# Reshaping a Nanobody Interface on a Peptidyl-Prolyl Cis-Trans Isomerase

The most distinctive feature of this site is a phenylalanine on a short helix, whose exposed aromatic ring is the hub of the nanobody's grip. The target is a peptidyl-prolyl cis-trans isomerase, one of the enzymes that speed the interconversion of the cis and trans forms of peptide bonds preceding proline. Every structure and binding effect described here is a computed estimate, and only experiments could confirm it.

Target sequence: MENLTSPPPNVIDLSKKYSVTVHTSRGDFVIALVDPSVAPQTVNNFVYLAQNHFYDGLTFHRVVAGFVVQGGDPAGNGTGGPAYKLPDESNPSKWPRGTAGMASSAAGVSGSQFFITLGDAPFLATNGVYNHFGQVTSGMDVIDKIQAGDTMRSLDVSAS

Starting nanobody sequence: QVQLVESGGGLVQAGGSLRLSCAASGFTVSGLVNAWYRQAPGKEREWVAAILPDPDDIKYADSVKGRFTISRDNAKNTVYLQMNSLKPEDTAVYYCYVIKGKPYWGQGTQVTVSA

The predicted pose of the binder on its target:
């Protein structure tokens, strides 16, 4: 799948719960996504990209030991992603270990780059919005082993 | 030997200012997450201010925004917390914090703000 130039069509049902199994070169982890009503565009975008194989073969390009593992950039260096930005949607007061958020910059919230916290990071709750979109429910031991350059082989979406 | 040593605490009247220093040894603070936390008697330790690995990425708790300034001097390997317009509610032990693979804490320095 090539980079998208506009936000994806709606593919989610706001009444359902979503989880994503990420199959990496180091093993599997599962993200339970937030209730879609909390971050509808962020959840829709992540589900859409996963279902359309956008993340297949992409890397975790940035690992900051004890802080975050970040990936989902088709350029593999932090500069890429869809041409669109996501709106600010979710800024919770707590960021425990295993929390998924969208990367952001002065230009806005990335359409594809995301990170998982490796420990408590309450300082992500203020200044700059990182669109919290999920919590890892299994495989934190796998995430702890991820090194820069490790790949996402595929992402499987479950809806219930 | 990761060590963090805070200094600059003390007694100050409400409306006053203090500058806390956190001298690091055994590692370099540049490029790391550096933060200040505080703990008032009978309360949980709470985050106050942080500098993320990108040095321009600075965060403040809402309760101190506009009054406190965190900074980092890489040449001195020291992190500072400038505290202005102090209130009695700012009374706490202040802890320096760094993530270097895992969290490390200083010993703490007492700040007491009298009415």
């Amino acid at each position: 799948m090539e980079n998208l130039t506009s936000p994806p069509p709606n593919v989610i049902d706001l009444s359902k719960k979503y989880s994503v199994t990420v199959h990496t070169s180091r093993g599997d982890f599962v993200i339970a996504l937030v209730d879609p009503s909390v971050a509808p565009q962020t959840v829709n975008n992540f589900v859409y990209l996963a279902q359309n194989h956008f993340y297949d073969g992409l890397t975790f390009h940035r690992v900051v030991a004890g802080f975050v593992v970040q990936g989902g950039d088709p350029a593999g260096n932090g500069t890429g992603g869809p041409a669109y930005k996501l709106p600010d949607e979710s800024n919770p007061s707590k960021w425990p270990r295993g929390t998924a958020g969208m990367a952001s910059s002065a230009a806005g919230v990335s359409g594809s780059q995301f990170f998982i916290t490796l420990g408590d990071a309450p300082f992500l709750a203020t200044n700059g919005v990182y669109n919290h979109f999920g919590q890892v429910t299994s495989g934190m031991d796998v995430i702890d082993k991820i090194q820069a350059g490790d790949t996402m082989r595929s992402l499987d979406v479950s809806a219930s | 030997q990761v060590q963090l040593v805070e200094s600059g605490g003390g007694l100050v009247q409400a409306g006053g200012s203090l500058r806390l220093s956190c001298a690091a040894s055994g590692f370099t603070v540049s490029g790391l997450v550096n933060a200040w936390y505080r703990q008032a008697p009978g309360k949980e330790r709470e985050w106050v201010a942080a500098i993320l690995p990108d040095p321009d990425d600075i965060k403040y708790a809402d309760s101190v925004k506009g009054r406190f300034t965190i900074s980092r001097d890489n040449a001195k390997n020291t992190v500072y917390l400038q505290m202005n317009s102090l209130k009695p509610e700012d009374t706490a032990v202040y802890y320096c914090y760094v993530i270097k693979g895992k969290p490390y804490w200083g010993q703490g320095t007492q700040v007491t703000v009298s009415a």

Residues are numbered sequentially along each chain as shown, not by an antibody numbering scheme.

## The site and the starting design

The central ring belongs to target Phe123. Four binder residues pack against it in the starting model: Val33 in CDR1, Trp47 in the framework, and Ala50 and Leu52 in CDR2. Val33 and Leu52 also reach target Phe67, on a neighboring strand, and binder Pro53 packs on Phe67 and Val64. Framework residues Tyr37 and Trp47 cover target Pro122, with Trp47 extending to Thr126.

The edges of the site are more polar. Binder Asp57 and Lys59 both hydrogen-bond to target Tyr130, and Lys59 also bonds to the backbone of Asn127. On the CDR3 side, binder Ile99 packs on target Gly66. Target Arg62 adds a positive charge beside the greasy patch.

Each round below makes one swap in the best design so far.

## Asn34 to Leu

The swap replaces a polar CDR1 side chain with a greasy one, and the variant is a better predicted binder than the starting design. Neither Asn34 nor Leu34 makes a steady contact with the target, so any benefit from the side chain itself is indirect. The one new contact appears elsewhere: the backbone of binder Pro53 now hydrogen-bonds to target Arg62. That may contribute, but the contacts do not show how position 34 brings it about. Leu34 is carried forward.

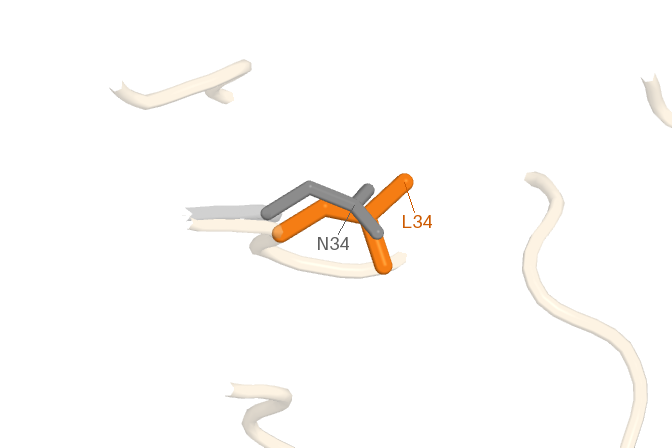
Close-up of Asn34 to Leu, with the old side chain gray, the new one orange and the target's residues blue, although none is close enough to be drawn. Only one of the repeated predictions is pictured each time, with dashes for its possible hydrogen bonds; the text follows the consensus of the predictions, so the two can differ.

## Asp54 to Met

This CDR2 swap trades a negative charge for a long, greasy side chain, and it is predicted to diminish binding. Asp54 makes only light contact with target Arg62 and Val64. Met54 finds much more to touch, packing on Phe67, Phe115 and Tyr130, while binder Leu52 loses its packing on Phe67. A possible reason for the lower rank is the loss of a negative charge near positively charged Arg62. More contact at one position does not guarantee a better interface, and Asp54 stays.

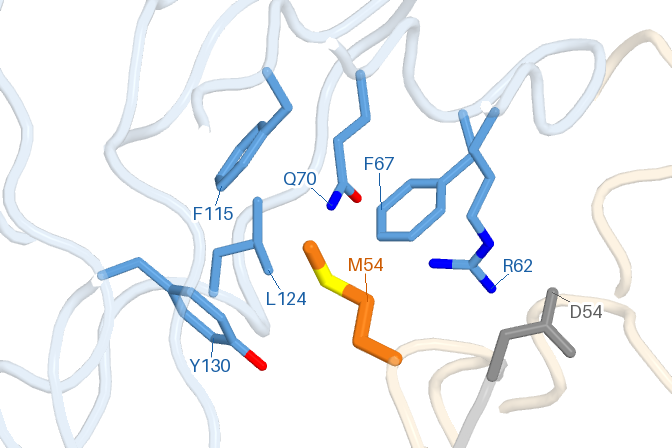
Close-up of Asp54 to Met, with the old binder laid onto the new pose and target residues Arg62, Phe67, Gln70, Phe115, Leu124 and Tyr130 drawn.

## Ile99 to Trp

Here a medium-sized CDR3 side chain becomes the largest of the natural ones, and the variant ranks far lower. Ile99 packs on target Gly66 in the best design so far. With Trp99, the model no longer settles on a dependable placement, so its new contacts cannot be read with any trust. The likeliest reason is size: the indole may simply be too bulky for the space Ile99 occupies. The isoleucine is kept.

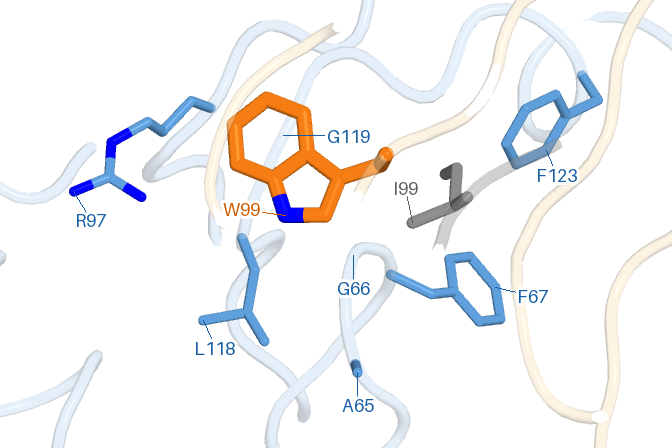
Close-up of Ile99 to Trp, with target residues Ala65, Gly66, Phe67, Arg97, Leu118, Gly119 and Phe123 drawn.

## Lys100 to Tyr

One residue further along CDR3, a charged, flexible side chain gives way to an aromatic one, and predicted binding is essentially unchanged. Neither Lys100 nor Tyr100 holds a steady contact with the target. This suits a position that faces away from the interface's main work, where even a large change of chemistry has little to act on. With nothing gained, Lys100 remains in the best design so far.

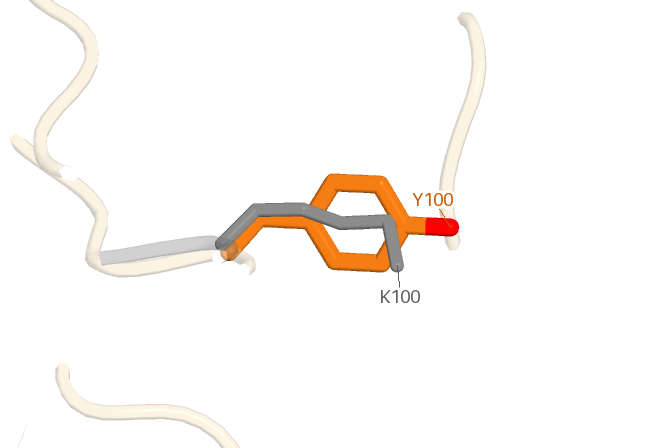
Close-up of Lys100 to Tyr, with no target residue close enough to be drawn.

## Gly101 to Ile

This swap puts a branched, greasy side chain where CDR3 has none, and it is predicted to diminish binding severely. The contacts give little warning of so large a drop: both Gly101 and Ile101 only graze target Ala65 and Gly66. Added bulk at a glycine is a plausible cause, but the contact pattern does not prove it. Gly101 is retained.

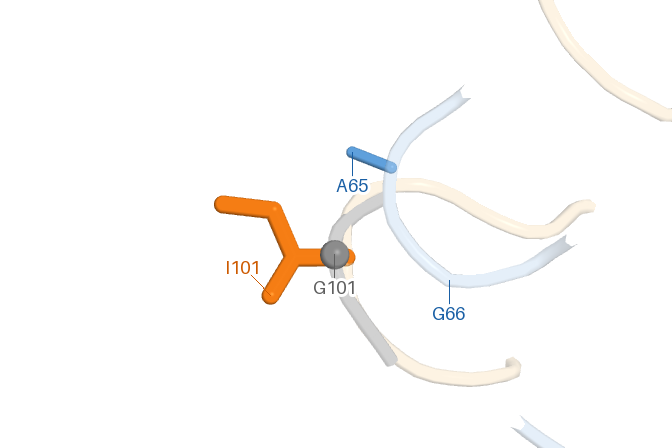
Close-up of Gly101 to Ile, with target residues Ala65 and Gly66 drawn.

## Lys59 to Arg

The positive charge is preserved in this CDR2 swap, yet the variant is a poorer predicted binder. In the best design so far, Lys59 has only light contacts with target Phe123, Thr126 and Tyr130. Arg59 appears busier, hydrogen-bonding to Thr126 and Tyr130 and packing on the Tyr130 ring. Those contacts would suggest a gain, so they do not explain the loss. The larger arginine head group may carry a cost that the contacts do not reveal, and Lys59 stays.

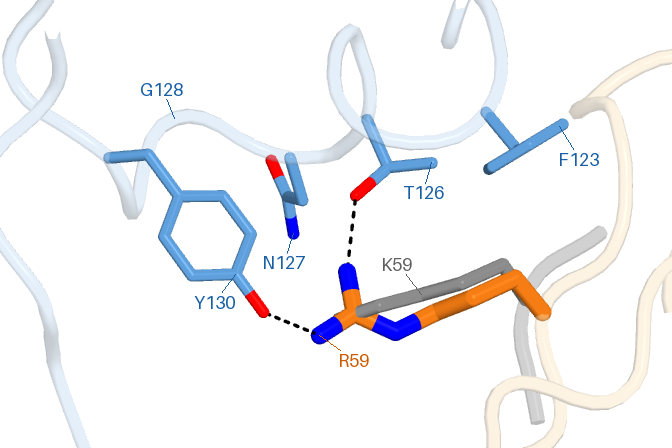
Close-up of Lys59 to Arg, with target residues Phe123, Thr126, Asn127, Gly128 and Tyr130 drawn.

## Tyr97 to Phe

Only a hydroxyl group is removed from this CDR3 side chain, and the variant ranks lower. Tyr97 lightly touches target Asp120 and Phe123; Phe97 keeps the slight contact with Phe123 but loses the one with Asp120. The aromatic ring survives, so the missing polar group near a charged aspartate is the natural suspect, though the original contact is too weak to make this certain. Tyr97 remains.

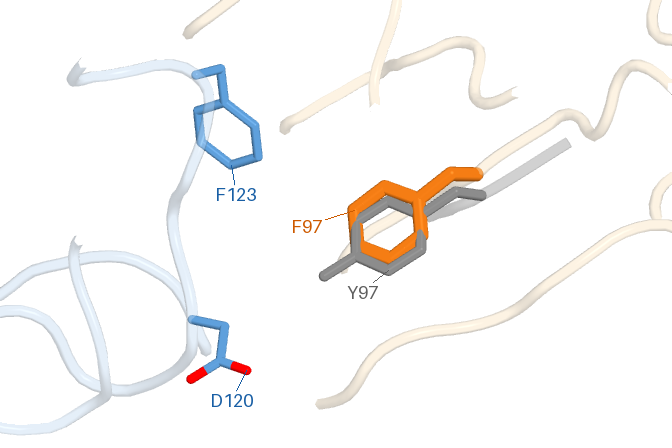
Close-up of Tyr97 to Phe, with target residues Asp120 and Phe123 drawn.

## Val33 to Gly

This round strips the side chain from a CDR1 residue at the heart of the interface, and predicted binding falls steeply. Val33 packs on both target Phe67 and Phe123, linking two aromatic residues of the site. Gly33 has no side chain to do that job, and the model gives no dependable placement for the variant. Loss of greasy surface against the two rings is the probable reason. Val33 is kept.

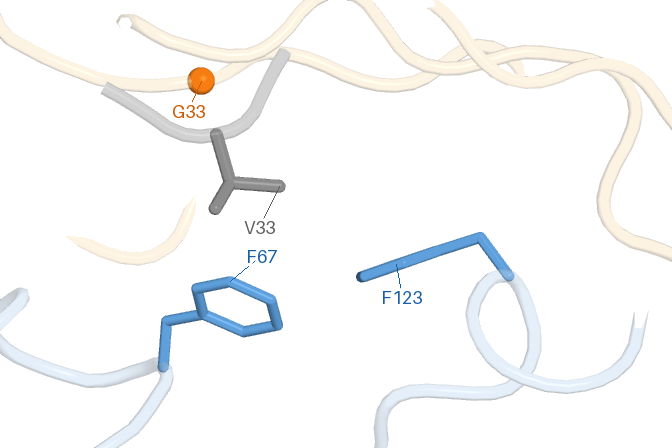
Close-up of Val33 to Gly, with the variant laid onto the earlier design's pose and target residues Phe67 and Phe123 drawn.

## Ile99 to Ala

Position 99 is now made smaller rather than larger, and the variant again ranks far lower. Ala99 still packs on target Gly66. Elsewhere, binder Tyr37 packs on Pro122 and the backbone of binder Tyr60 hydrogen-bonds to Asn127, while binder Pro53 loses its packing on Phe67. The gains evidently do not compensate. Alanine offers less greasy surface than isoleucine, which probably weakens this edge of the interface. The best design so far keeps Ile99.

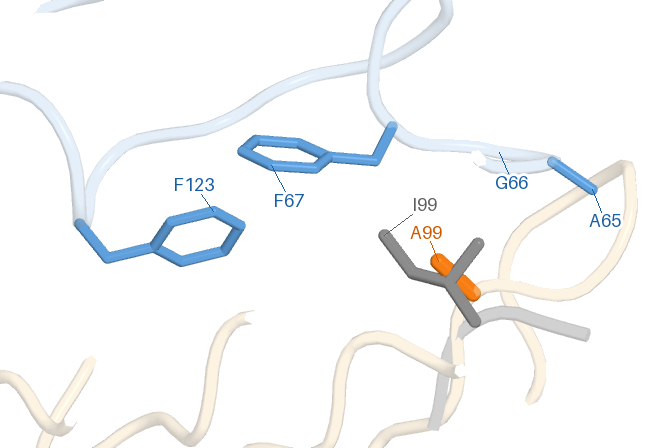
Close-up of Ile99 to Ala, with target residues Ala65, Gly66, Phe67 and Phe123 drawn.

## Pro53 to Asp

A rigid, uncharged CDR2 residue becomes a negatively charged one, and the swap is predicted to boost binding. Pro53 packs on target Val64 and Phe67, and its backbone hydrogen-bonds to Arg62. Asp53 gives up that hydrogen bond and the packing on Phe67, but keeps Val64 and forms a salt bridge with Arg62. Binder Ile99 also comes to pack on Phe67. Pairing opposite charges is the likely source of the benefit. Asp53 joins Leu34 in the best design so far.

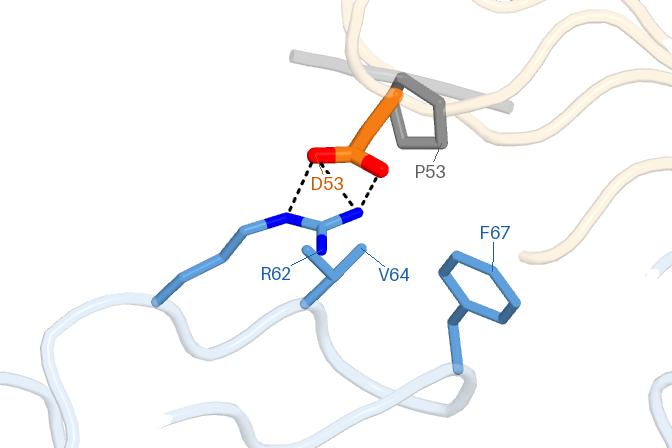
Close-up of Pro53 to Asp, with target residues Arg62, Val64 and Phe67 drawn.

## Gly101 to Lys

The CDR3 glycine now receives a long, charged side chain, and the variant is a poorer predicted binder. Lys101 grazes target Ala65 and Gly66, just as Gly101 does. Two contacts appear elsewhere: binder Lys59 packs on Asn127, and binder Asp62 hydrogen-bonds to Thr126. Neither rescues the design. As with isoleucine here, the added bulk may be unwelcome, though the contacts leave the cause open. Gly101 stays.

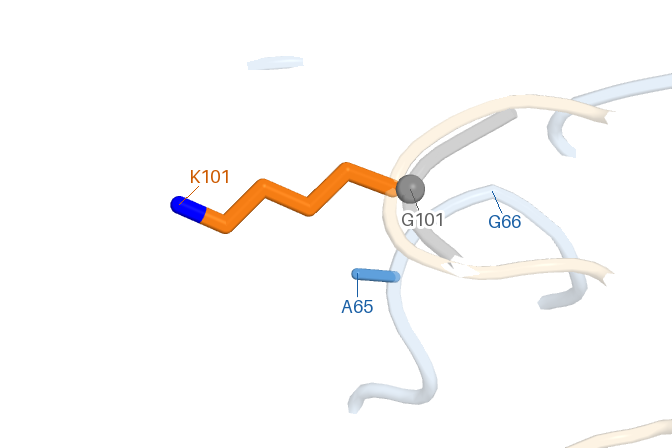
Close-up of Gly101 to Lys, with target residues Ala65 and Gly66 drawn.

## Asp57 to Glu

This CDR2 swap keeps the negative charge and lengthens the side chain slightly, and the result ranks lower. Asp57 only skims target Tyr130 in the best design so far, whereas Glu57 forms a hydrogen bond to it. The visible contact improves while the prediction worsens, so the contacts do not account for the outcome. The extra length may impose a cost of its own. Asp57 is retained.

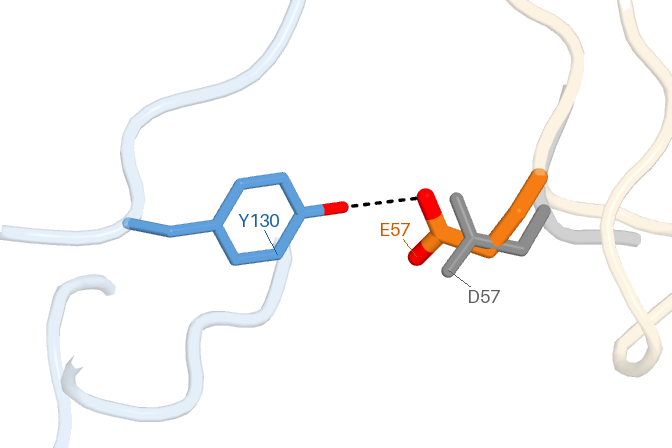
Close-up of Asp57 to Glu, with target residue Tyr130 drawn.

## Ile99 to Leu

This is the gentlest change at position 99, exchanging two greasy side chains of the same atomic makeup, yet it is predicted to diminish binding. Both Ile99 and Leu99 pack on target Gly66 and Phe67, so the listed contacts cannot separate them. What differs is where the side chain branches, and isoleucine's shape may suit this spot better. Ile99 remains.

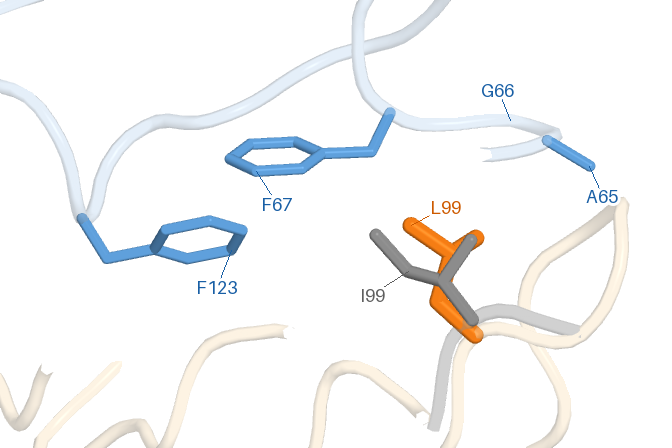
Close-up of Ile99 to Leu, with target residues Ala65, Gly66, Phe67 and Phe123 drawn.

## Asp53 to Phe

The CDR2 aspartate gives way to a large aromatic side chain, and the variant ranks far lower. Asp53 holds its salt bridge with target Arg62 and packs on Val64. Phe53 cannot form a salt bridge, and the model finds no dependable placement for it. Loss of the charge pairing is a reasonable explanation, even with greasy target residues nearby. Asp53 stays.

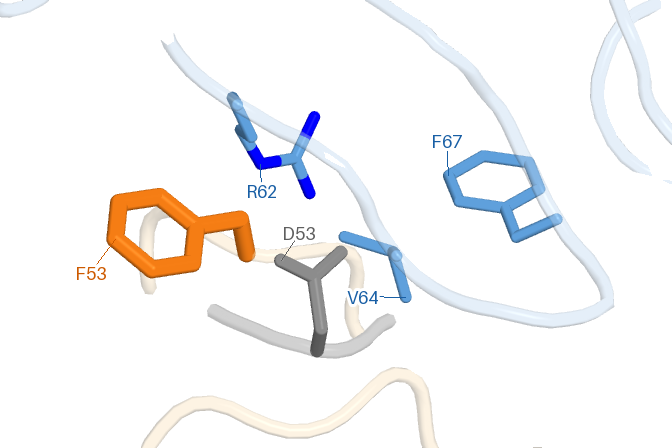
Close-up of Asp53 to Phe, with target residues Arg62, Val64 and Phe67 drawn.

## Tyr97 to Pro

An aromatic CDR3 side chain is replaced by a small, rigid ring, and predicted binding drops sharply. Tyr97 touches target Asp120 and Phe123 only lightly, so lost contact alone seems too little to explain the size of the fall. Proline also restricts the backbone, which may disturb the loop. The variant's placement is unreliable, leaving that idea untested. Tyr97 is kept.

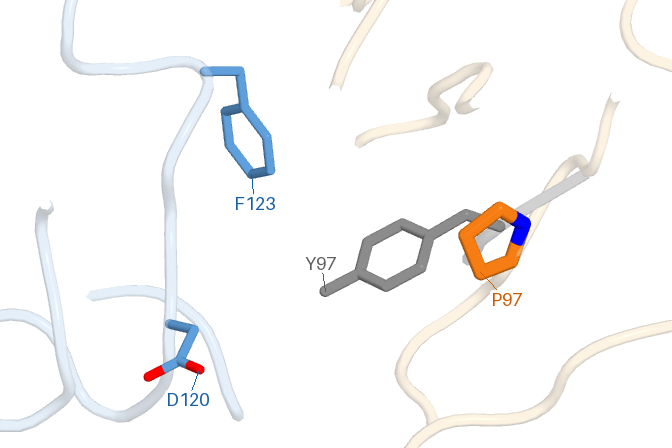
Close-up of Tyr97 to Pro, with the variant laid onto the earlier design's pose and target residues Asp120 and Phe123 drawn.

## Lys59 to Tyr

The CDR2 lysine becomes an uncharged aromatic residue, and the variant is a much poorer predicted binder. In the best design so far, Lys59 packs on target Thr126 and Tyr130 and hydrogen-bonds to Tyr130. With Tyr59, no trustworthy arrangement emerges. Loss of the flexible, positively charged side chain is a likely factor. Lys59 stays.

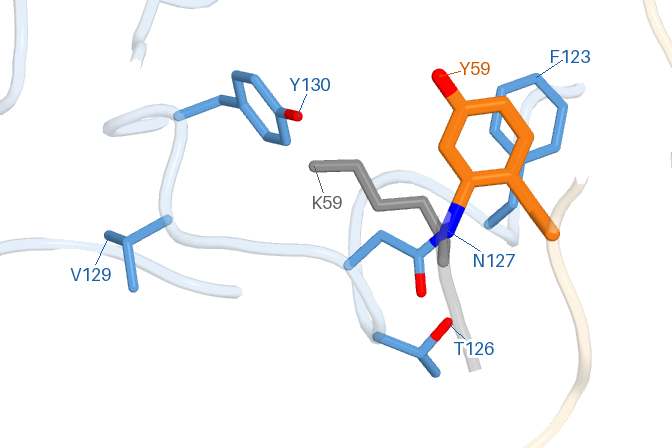
Close-up of Lys59 to Tyr, with target residues Phe123, Thr126, Asn127, Val129 and Tyr130 drawn.

## The final design

The best design overall carries two swaps, Asn34 to Leu and Pro53 to Asp, and ranks far higher than the starting nanobody. Its modelled interface is confident.

Final nanobody sequence: QVQLVESGGGLVQAGGSLRLSCAASGFTVSGLVLAWYRQAPGKEREWVAAILDDPDDIKYADSVKGRFTISRDNAKNTVYLQMNSLKPEDTAVYYCYVIKGKPYWGQGTQVTVSA

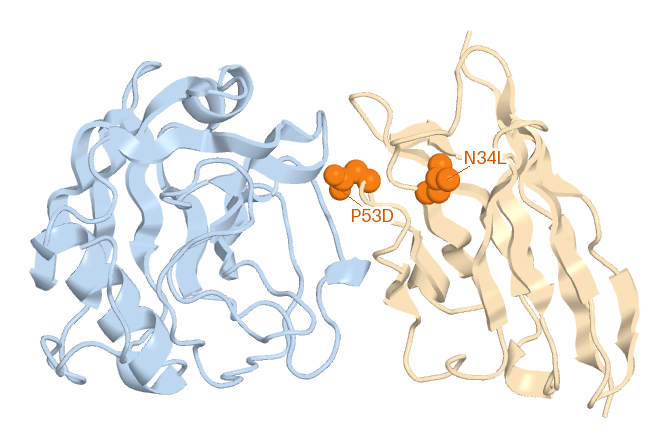
The whole final complex, with the target pale blue, the binder pale orange and the side chains that differ from the start shown as orange spheres.

## What this target wants from a binder

The predictions favor a greasy center with selected charges around it. Val33, Trp47, Ala50 and Leu52 surround target Phe123, and Val33 and Leu52 also cover Phe67. Of these four, only Val33 is tested, and removing its side chain is costly. Keeping a compact greasy residue there is the supported choice; the other three are sensible to preserve, but their importance is inferred from contacts alone.

Position 53 favors a negative charge facing target Arg62: aspartate ranks above both proline and phenylalanine. Position 99 favors isoleucine, with leucine poorer and alanine and tryptophan much poorer, so both shape and size seem to matter. Position 59 favors lysine near Tyr130 and Thr126; arginine shows that positive charge alone is not enough. Tyrosine is preferred at 97, and aspartate at 54 and 57, although their light contacts leave the reasons less certain.

Leucine at position 34 helps without touching the target, while position 100 tolerates a change from lysine to tyrosine. At 101, the predictions favor leaving glycine alone, since both larger side chains tried there rank lower. The broader caution is against chasing contacts for their own sake: Met54, Arg59 and Glu57 all gain visible interactions, yet each is predicted to weaken binding.